The surface that the binder comes to cover on bacterial histidinol-phosphatase is formed partly by helices and partly by loops. The binder is a small helical protein of 63 residues. All structures and effects described here come from computation, and none from experiment.

Target sequence: MLIDYHSHTWRCRHAHGAMEQYVQRAIALGFSEFGFSDHSPWMIQARGEHVAMAPEELPDYVADVQALRRRFNSDQFTLRLGLEMDYVPSRRAIARRAIEQFPWDYLIGSVHHLGFWGLPKPSHAHFFETARIEDVCELYYHLVGEMIDEGFCDIIAHLDLPGKFGHFPPGGMVPYVEPLIPRMLARGTAVEINTSGVDAPCAEVQPGWDVLALLAEAHVPLLVNSDAHQPEHIGRHFPETLSRLRDLGVRTLTRFEARRRIEYPLPEPGEIARLERALQSPQADLG

Starting binder: DDLFEYFRDFLFFAYNALRRGSSFDSLERLYDEFVEEFKSPENEKKLKLFSKIFEEIKDLFNR

The two are predicted to dock like this:
Amino acid sequence: MLIDYHSHTWRCRHAHGAMEQYVQRAIALGFSEFGFSDHSPWMIQARGEHVAMAPEELPDYVADVQALRRRFNSDQFTLRLGLEMDYVPSRRAIARRAIEQFPWDYLIGSVHHLGFWGLPKPSHAHFFETARIEDVCELYYHLVGEMIDEGFCDIIAHLDLPGKFGHFPPGGMVPYVEPLIPRMLARGTAVEINTSGVDAPCAEVQPGWDVLALLAEAHVPLLVNSDAHQPEHIGRHFPETLSRLRDLGVRTLTRFEARRRIEYPLPEPGEIARLERALQSPQADLG
Amino acid sequence: DDLFEYFRDFLFFAYNALRRGSSFDSLERLYDEFVEEFKSPENEKKLKLFSKIFEEIKDLFNR
Repeated sequence: MLIDYHSHTWRCRHAHGAMEQYVQRAIALGFSEFGFSDHSPWMIQARGEHVAMAPEELPDYVADVQALRRRFNSDQFTLRLGLEMDYVPSRRAIARRAIEQFPWDYLIGSVHHLGFWGLPKPSHAHFFETARIEDVCELYYHLVGEMIDEGFCDIIAHLDLPGKFGHFPPGGMVPYVEPLIPRMLARGTAVEINTSGVDAPCAEVQPGWDVLALLAEAHVPLLVNSDAHQPEHIGRHFPETLSRLRDLGVRTLTRFEARRRIEYPLPEPGEIARLERALQSPQADLG
Repeated sequence: DDLFEYFRDFLFFAYNALRRGSSFDSLERLYDEFVEEFKSPENEKKLKLFSKIFEEIKDLFNR
């Protein structure tokens, strides 16, 4: 089985292509499951910045996914309903109320901001000229720990986001992640392997392979996601990522149905090779 | 609403950075970015208060 659960829509104002094109691309690539997880409306946004849907759009986003589910679900393919929630302590009550109103298959949790500092923003990358990476990691992983302990999400996104622009503390992220592992296991929280990091300045999946080896050894549930912002991003870097997970001894990945965590086998080398060939096609057979 | 929470997080970050030897000039640049991103008529009173607090903190670390 091939699965990708981290994909955005036009509603975040910075992803491209119709939602139908994403679903058709995932089917053409041979994915067994695909899911949308656009930014929640309660994401931190600077004045004049629009990088998430408005709160009043959330029901429409859910309805759009459900309509596509009715059109495209088959014996071979399932569309899933997800959301990428930003962990913002002051907004937790509003976010929780919205979450309880809809039949999510999975919830991805992200720590995108340290106060006003947006970690993914290239325009904020110069803050590392002033801030020490150790201080950044101390606050970031403290917030991740709070997110885990309260059961905010099913899946932790890009668990080394401070490293996106190539800044890493002398011992890497392992010393910061290791204390979080018992808390993840206590909650049954999964960790996403985000392949978009390969295309970022860090040039590596997020979290990196040192952290992934630690998580795999501890039997933390894992899954591979693209963080797609256009249909062509779906499944990006999956062949290399899946092959390396097999070399680490990983044999199962995690999927979700109605917030229930379900294990599935890591794709066999033949499935990986088929995906690699499909990704080399410039346009899917969709025409 | 969220502005007090953002300033609190900035102060937490600034305290740890100063404790580890970061310069005040570096922290002033970070604070200026905060002010610029949230500057508005609605926020003017709060931002003036935050600026006063940050100046007092800088004075304490320079003693």

Each candidate adds substitutions to the working design, the best binder so far, and is compared with it. They carry forward only if the candidate does better.

Q: The starting binder has no reliable placement on the target, so its contacts are unknown. What follows from p.Arg19Gln in helix 1 and p.Glu37Val in helix 2?

A: The pair is predicted to diminish binding. The placement stays uncertain, leaving no contacts to explain why.

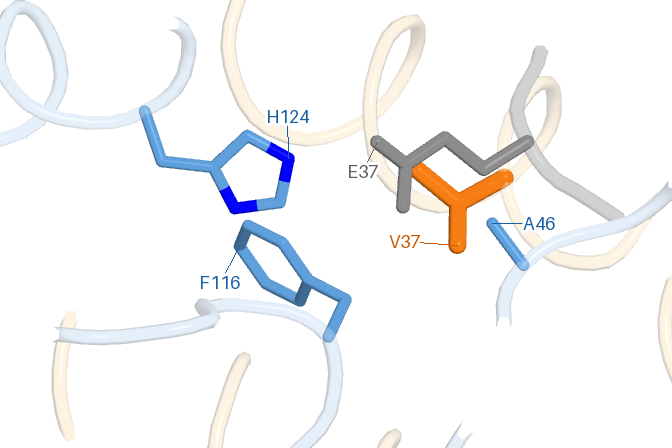
The site of p.Glu37Val, with the old side chain gray, the new one orange, and target Ala46, Phe116 and His124 blue. Dashes in these pictures mark polar contacts in a single prediction; the discussion ignores those that don't recur across predictions.

Q: Binder Arg20 in helix 1 and Leu27 in helix 2 also lack known partners. How does a candidate with p.Arg20Glu and p.Leu27Thr fare?

A: Predicted binding is essentially unchanged. With the binder still unsettled, this says little about either position.

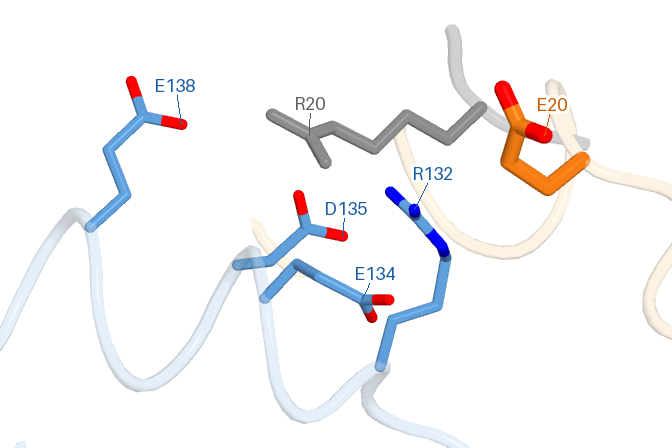
p.Arg20Glu with target Arg132, Glu134, Asp135 and Glu138.

Q: Early in helix 1, binder Asp2 and Tyr6 have no established contacts. What do p.Asp2Leu and p.Tyr6Ser do?

A: They are predicted to boost binding greatly, and both enter the working design. The binder now has a defined position, with Leu2 against target Ile44 and Ser6 against target Gly115. A small serine may let the helix approach the target's backbone where tyrosine could not, while leucine suits a nonpolar neighbor. Their separate shares are unknown.

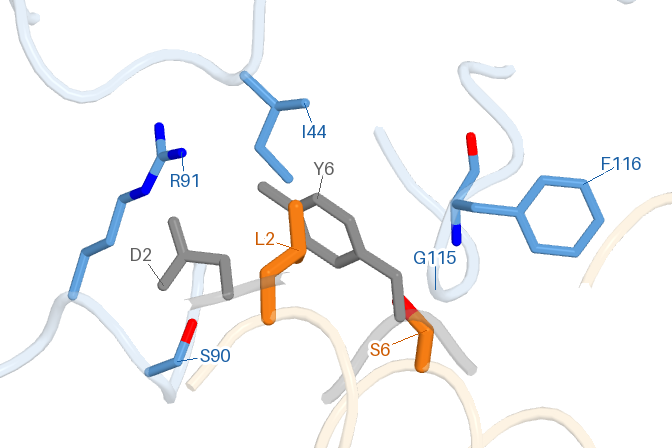
p.Tyr6Ser and p.Asp2Leu with target Ile44, Arg91, Gly115 and Phe116.

Q: In helix 1, binder Asp9 hydrogen-bonds to the backbone of target Gly115 and touches target Leu139, while Asn16 meets target Glu138. Lys45 in helix 3 has no lasting partner. What comes of p.Asp9Val, p.Asn16Lys and p.Lys45Arg?

A: The predicted effect is positive, and all three are kept. Val9 nestles against target Leu114 and Leu139, Lys16 touches target Asp135 and forms a salt bridge with Glu138, and Arg45 stays unengaged. Removing a charge from among leucines and placing a positive one beside acids could both help, even though binder Arg20 loses its own bridge to Glu138.

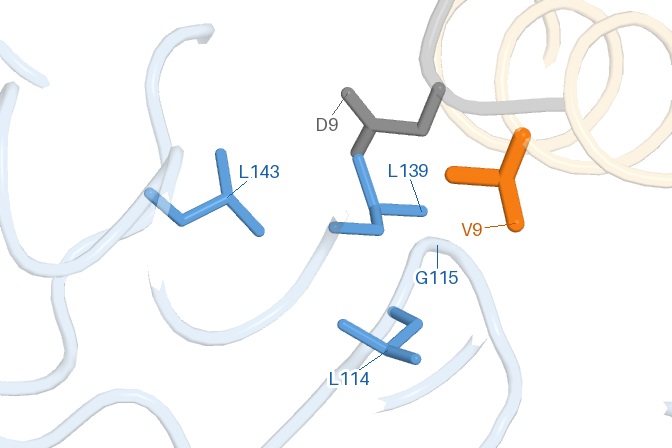
p.Asp9Val with target Leu114, Gly115, Leu139 and Leu143.

Q: Binder Ser6 touches target Gly115 and hydrogen-bonds to the backbone of target Phe116, a residue that binder Glu37 also leans on. What is the effect of p.Ser6Pro with p.Glu37Arg?

A: Strongly negative, by prediction. Arg37 adds hydrogen bonds to target Arg47 and His124, but Pro6 loses the serine's bond and binder Leu2 leaves target Ile44 and Gly115. Proline cannot donate a hydrogen bond and may distort the start of helix 1, though arginine could share the blame.

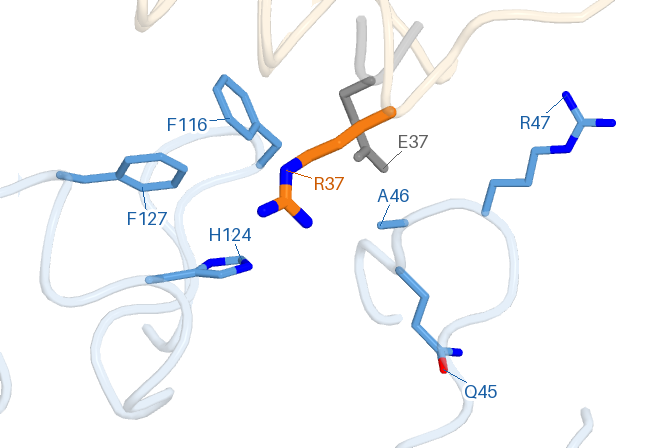
p.Glu37Arg with target Ala46, Arg47, Phe116 and His124.

Q: Along helix 2, binder Ser26 rests on target Thr130 and Phe38 on target Phe116. How do p.Ser26Thr and p.Phe38Lys affect the design?

A: This candidate is predicted to diminish binding. Thr26 keeps the serine's contact, whereas Lys38 only grazes target Phe116. The lost pairing of aromatic rings is the likelier cause.

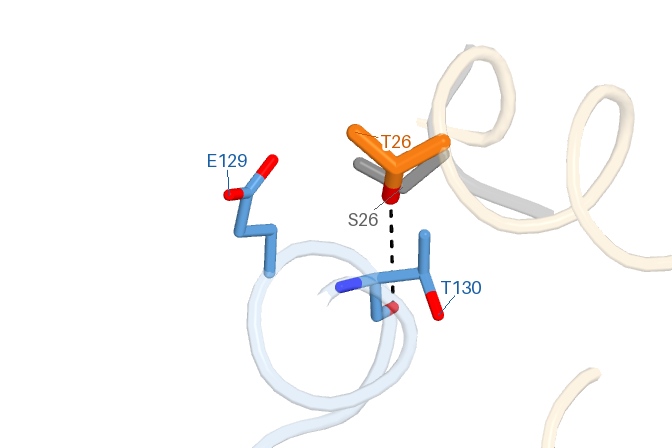
p.Ser26Thr with target Glu129 and Thr130.

Q: Binder Val9 touches target Leu114 and Leu139, and Phe12 lies across target Asp135, Glu138 and Leu139. Binder Arg20 forms a salt bridge with Asp135 while sitting against the like-charged target Arg132. What happens with p.Val9Leu, p.Phe12Ile and p.Arg20Met?

A: The predicted effect is large and negative, and the binder no longer settles into a reliable position. Altered nonpolar shapes or the missing salt bridge might be responsible, but no contacts can confirm this.

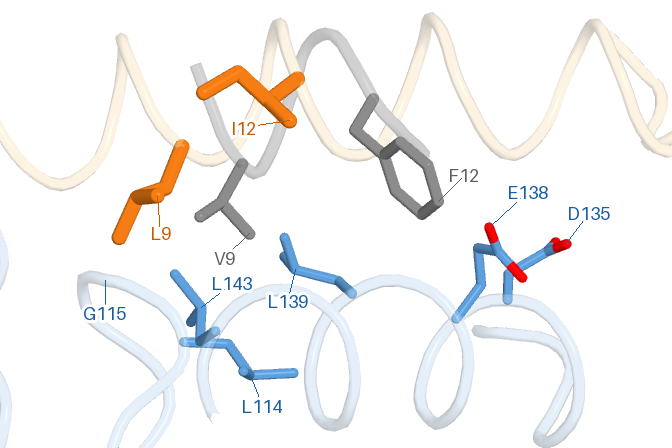
p.Val9Leu and p.Phe12Ile with target Leu114, Asp135, Glu138 and Leu139.

Q: Binder Leu2 touches target Ile44 and Gly115, Glu33 in helix 2 hydrogen-bonds to target His126 and lies against it and Phe127, and Lys48 in helix 3 has no regular partner. What about p.Leu2Val, p.Glu33Asp and p.Lys48Arg?

A: Together they are predicted to diminish binding. Val2 touches target Ile44 and Arg91, and Arg48 remains free. Asp33 retains the hydrogen bond but no longer lies against His126, and binder Glu37 shifts from target Phe116 to His124. The shorter side chains may fit less snugly.

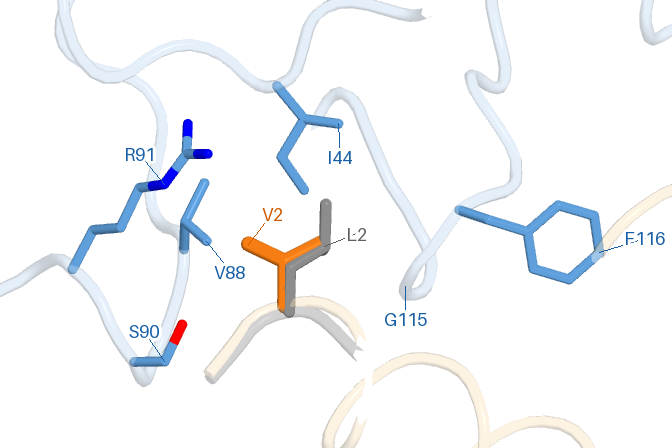
p.Leu2Val with target Ile44, Arg91 and Gly115.

Q: Binder Phe12 spans target Asp135, Glu138 and Leu139, and Glu33 engages target His126 and Phe127. Where do p.Phe12Leu and p.Glu33Arg lead?

A: To a strongly negative predicted effect. Arg33 keeps both partners and adds a bond to the His126 backbone, but Leu12 reaches only Leu139. Binder Val9 also loses that leucine, and Phe13 loses target Trp117. The broad ring at position 12 may help seat helix 1, although the charge reversal at 33 cannot be excluded.

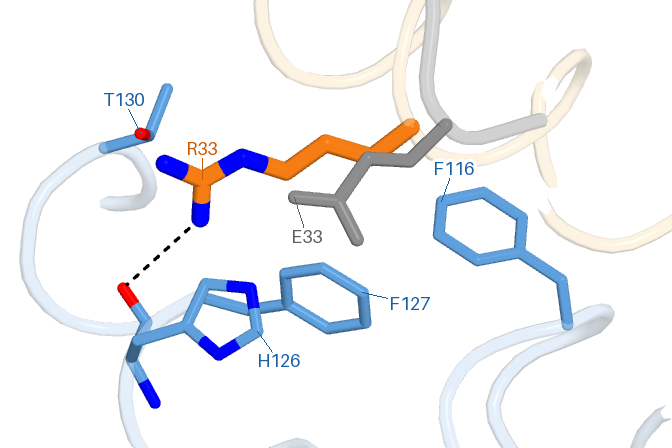
p.Glu33Arg with target Phe116, His126, Phe127 and Thr130.

Q: Binder Phe13 sits among target Trp117, Ala131, Asp135 and Val136, Arg20 pairs with target Asp135, and Arg29 in helix 2 brushes target Thr130. How does the design respond to p.Phe13Tyr, p.Arg20Pro and p.Arg29His?

A: The substitutions are predicted to diminish binding sharply, and the placement becomes uncertain. A hydroxyl in a largely nonpolar site and a proline in a helix are both plausible liabilities.

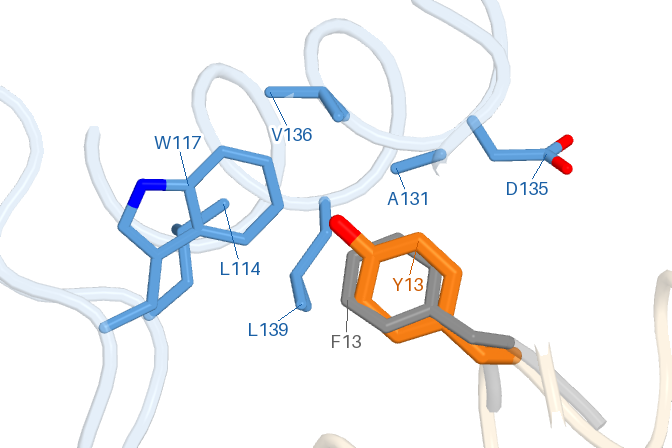
p.Phe13Tyr with target Trp117, Ala131, Asp135 and Val136.

Q: Binder Lys16 and Arg20 form salt bridges with target Glu138 and Asp135, respectively, and Arg29 skims target Thr130. What results from p.Lys16Tyr, p.Arg20Gly and p.Arg29Met?

A: Again the predicted effect is heavily negative, with no dependable binding position. Removing both positive charges that face the target's acidic patch is a reasonable explanation, but only an inference.

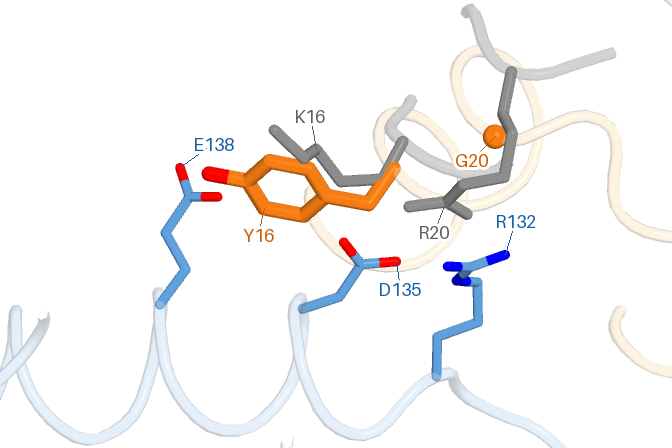
p.Lys16Tyr and p.Arg20Gly, laid onto the earlier design's pose, with target Arg132, Asp135 and Glu138.

Q: Binder Phe13 occupies the site beside target Trp117, Glu33 bonds to target His126, and Glu37 touches target Phe116. What do p.Phe13Val, p.Glu33Leu and p.Glu37Leu bring?

A: This candidate is predicted to diminish binding severely and cannot be placed with confidence. Valine probably underfills the ring's space, and leucine side chains cannot form hydrogen bonds, but their effects cannot be separated.

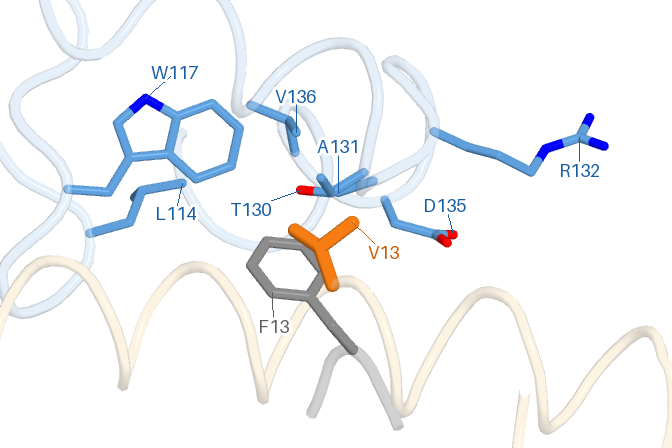
p.Phe13Val, laid onto the earlier design's pose, with target Trp117, Ala131, Asp135 and Val136.

Q: Binder Leu2 lies against target Ile44 and Gly115, and Glu36 in helix 2 hydrogen-bonds through its backbone to target Arg47. How do p.Leu2Glu and p.Glu36Lys fare?

A: The predicted effect is neutral, so the working design stands. Glu2 trades nonpolar contact for a salt bridge with target Arg91, which may offset the loss. Lys36 keeps the backbone bond, which needs no particular side chain, while binder Glu33 loses its bond to target His126.

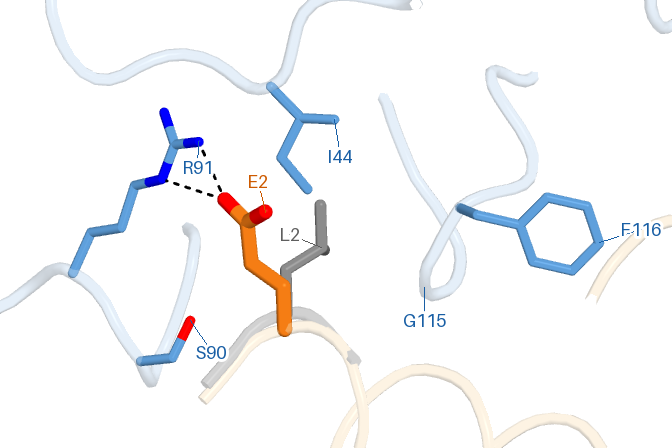
p.Leu2Glu with target Ile44, Arg91 and Gly115.

Q: Binder Phe12 covers target Asp135, Glu138 and Leu139, Arg20 bridges to Asp135, and Glu33 bonds to target His126. What follows from p.Phe12Lys, p.Arg20Ile and p.Glu33Lys?

A: The predicted effect is steeply negative, and no trustworthy placement remains. Lysine at 12 might seem to suit the nearby acids, but it gives up the ring's broad surface, and the other substitutions also alter interface residues. The cause stays unresolved.

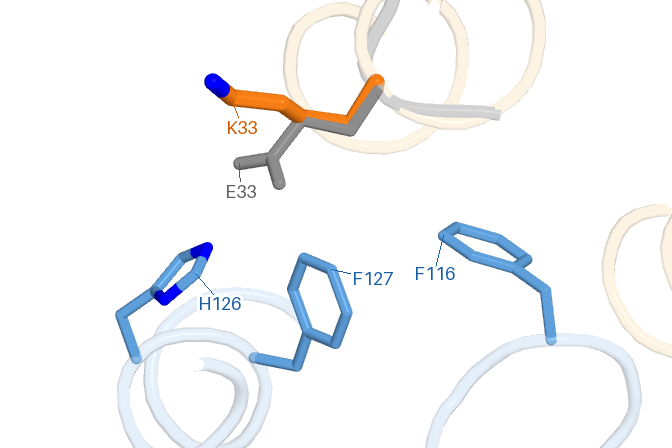
p.Glu33Lys, laid onto the earlier design's pose, with target Phe116, His126 and Phe127.

Q: Binder Asp1, at the chain's tip, makes glancing contact with target Ser90, and Ser22, in the loop after helix 1, has no consistent partner. What is the effect of p.Asp1Ser and p.Ser22Glu?

A: They are predicted to boost binding, and both join the working design. Ser1 remains marginal, but Glu22 forms a salt bridge with target Arg132, and binder Leu30 gains contact with target Thr130. The new charge pair is the likelier contributor, perhaps easing repulsion between Arg132 and binder Arg20.

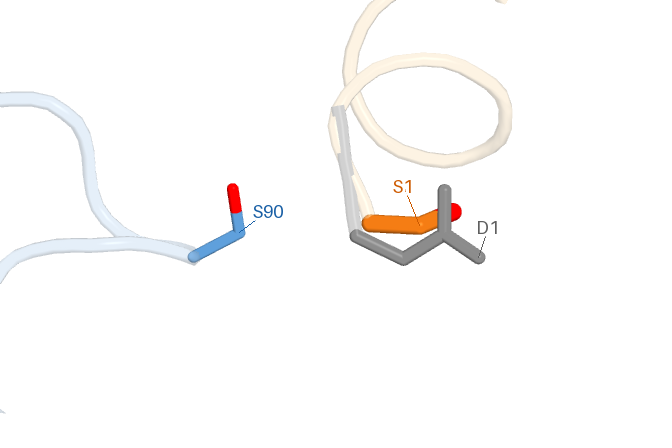
p.Asp1Ser with target Ser90.

Q: Binder Phe12, Lys16 and Arg20 all touch target Asp135, and the first two also reach Glu138. What happens with p.Phe12Tyr, p.Lys16Pro and p.Arg20Gly?

A: Their predicted effect is negative. Tyr12 keeps ring contact with target Asp135 and Leu139 and hydrogen-bonds to Glu138, but Pro16 scarcely reaches Asp135 and Gly20 has no stable contact. Losing the salt bridges, and adding residues that favor helices poorly, probably outweighs the new bond.

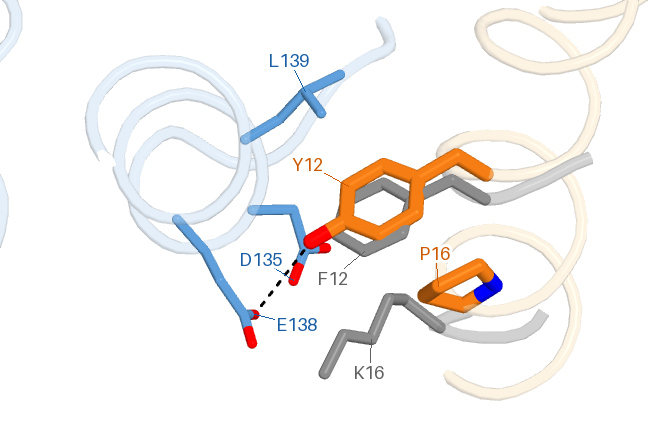
p.Phe12Tyr and p.Lys16Pro with target Asp135, Glu138 and Leu139.

Q: Binder Phe13 contacts target Trp117, Ala131, Asp135 and Val136, while Phe38 rests on target Phe116. What comes of p.Phe13Tyr with p.Phe38Asp?

A: The pair is predicted to diminish binding greatly. Tyr13 loses Val136, Asp38 makes no lasting contact, and binder Leu30 also parts from target Phe116. As with lysine earlier, a charge at 38 seems a poor replacement for a ring, and the tyrosine may add to the cost.

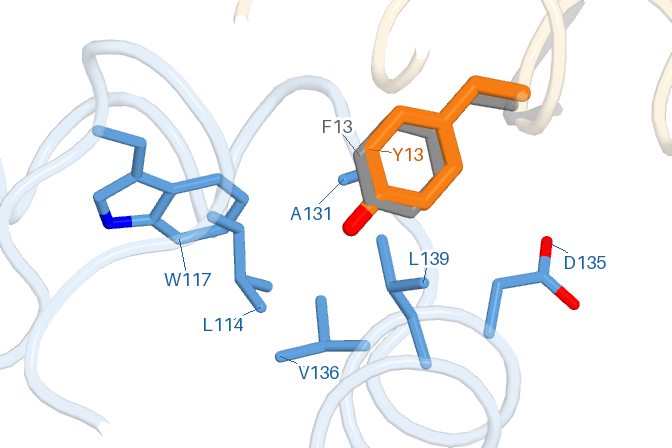
p.Phe13Tyr with target Trp117, Ala131, Asp135 and Val136.

The best design overall carries p.Asp1Ser, p.Asp2Leu, p.Tyr6Ser, p.Asp9Val, p.Asn16Lys, p.Ser22Glu and p.Lys45Arg. It has a confidently modelled interface and is predicted to bind far better than the start.

Final binder: SLLFESFRVFLFFAYKALRRGESFDSLERLYDEFVEEFKSPENERKLKLFSKIFEEIKDLFNR

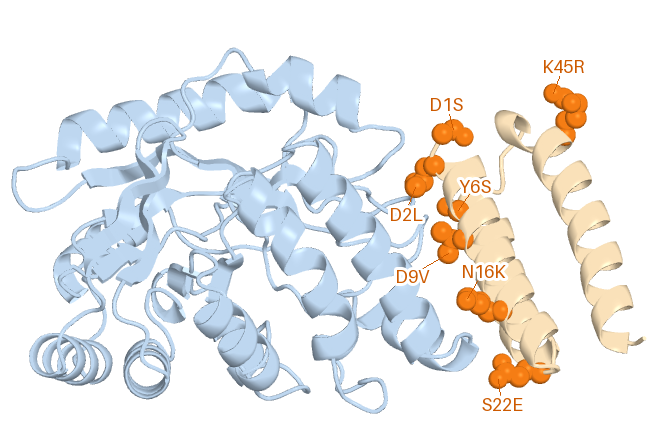
The whole final complex, with the target pale blue, the binder pale orange and side chains that differ from the start as orange spheres.

For this target, the predictions favor a nonpolar core flanked by matched charges, though no substitution is tested alone. On binder helix 1, they favor a small hydrogen-bonding serine at 6 beside the target's Gly115 and Phe116, a compact valine at 9 against its Leu114 and Leu139, and phenylalanines at 12 and 13 over its Leu139 and Trp117. On helix 2, binder Leu30, Phe34 and Phe38 gather around target Phe116, while Glu33 and Glu37 hydrogen-bond to target His126 and Arg47.

At the edges, the favored pattern is positive side chains at binder 16 and 20, facing target Glu138 and Asp135, and an acid at 22, facing target Arg132. Binder Glu5 bonds to target Ser90 and Arg29 pairs with target Glu129, while position 2 appears to accept leucine or glutamate. The predictions argue against prolines in helix 1, losing the rings at 12, 13 or 38, replacing Glu33, and removing the positive charges opposite the target's acidic patch.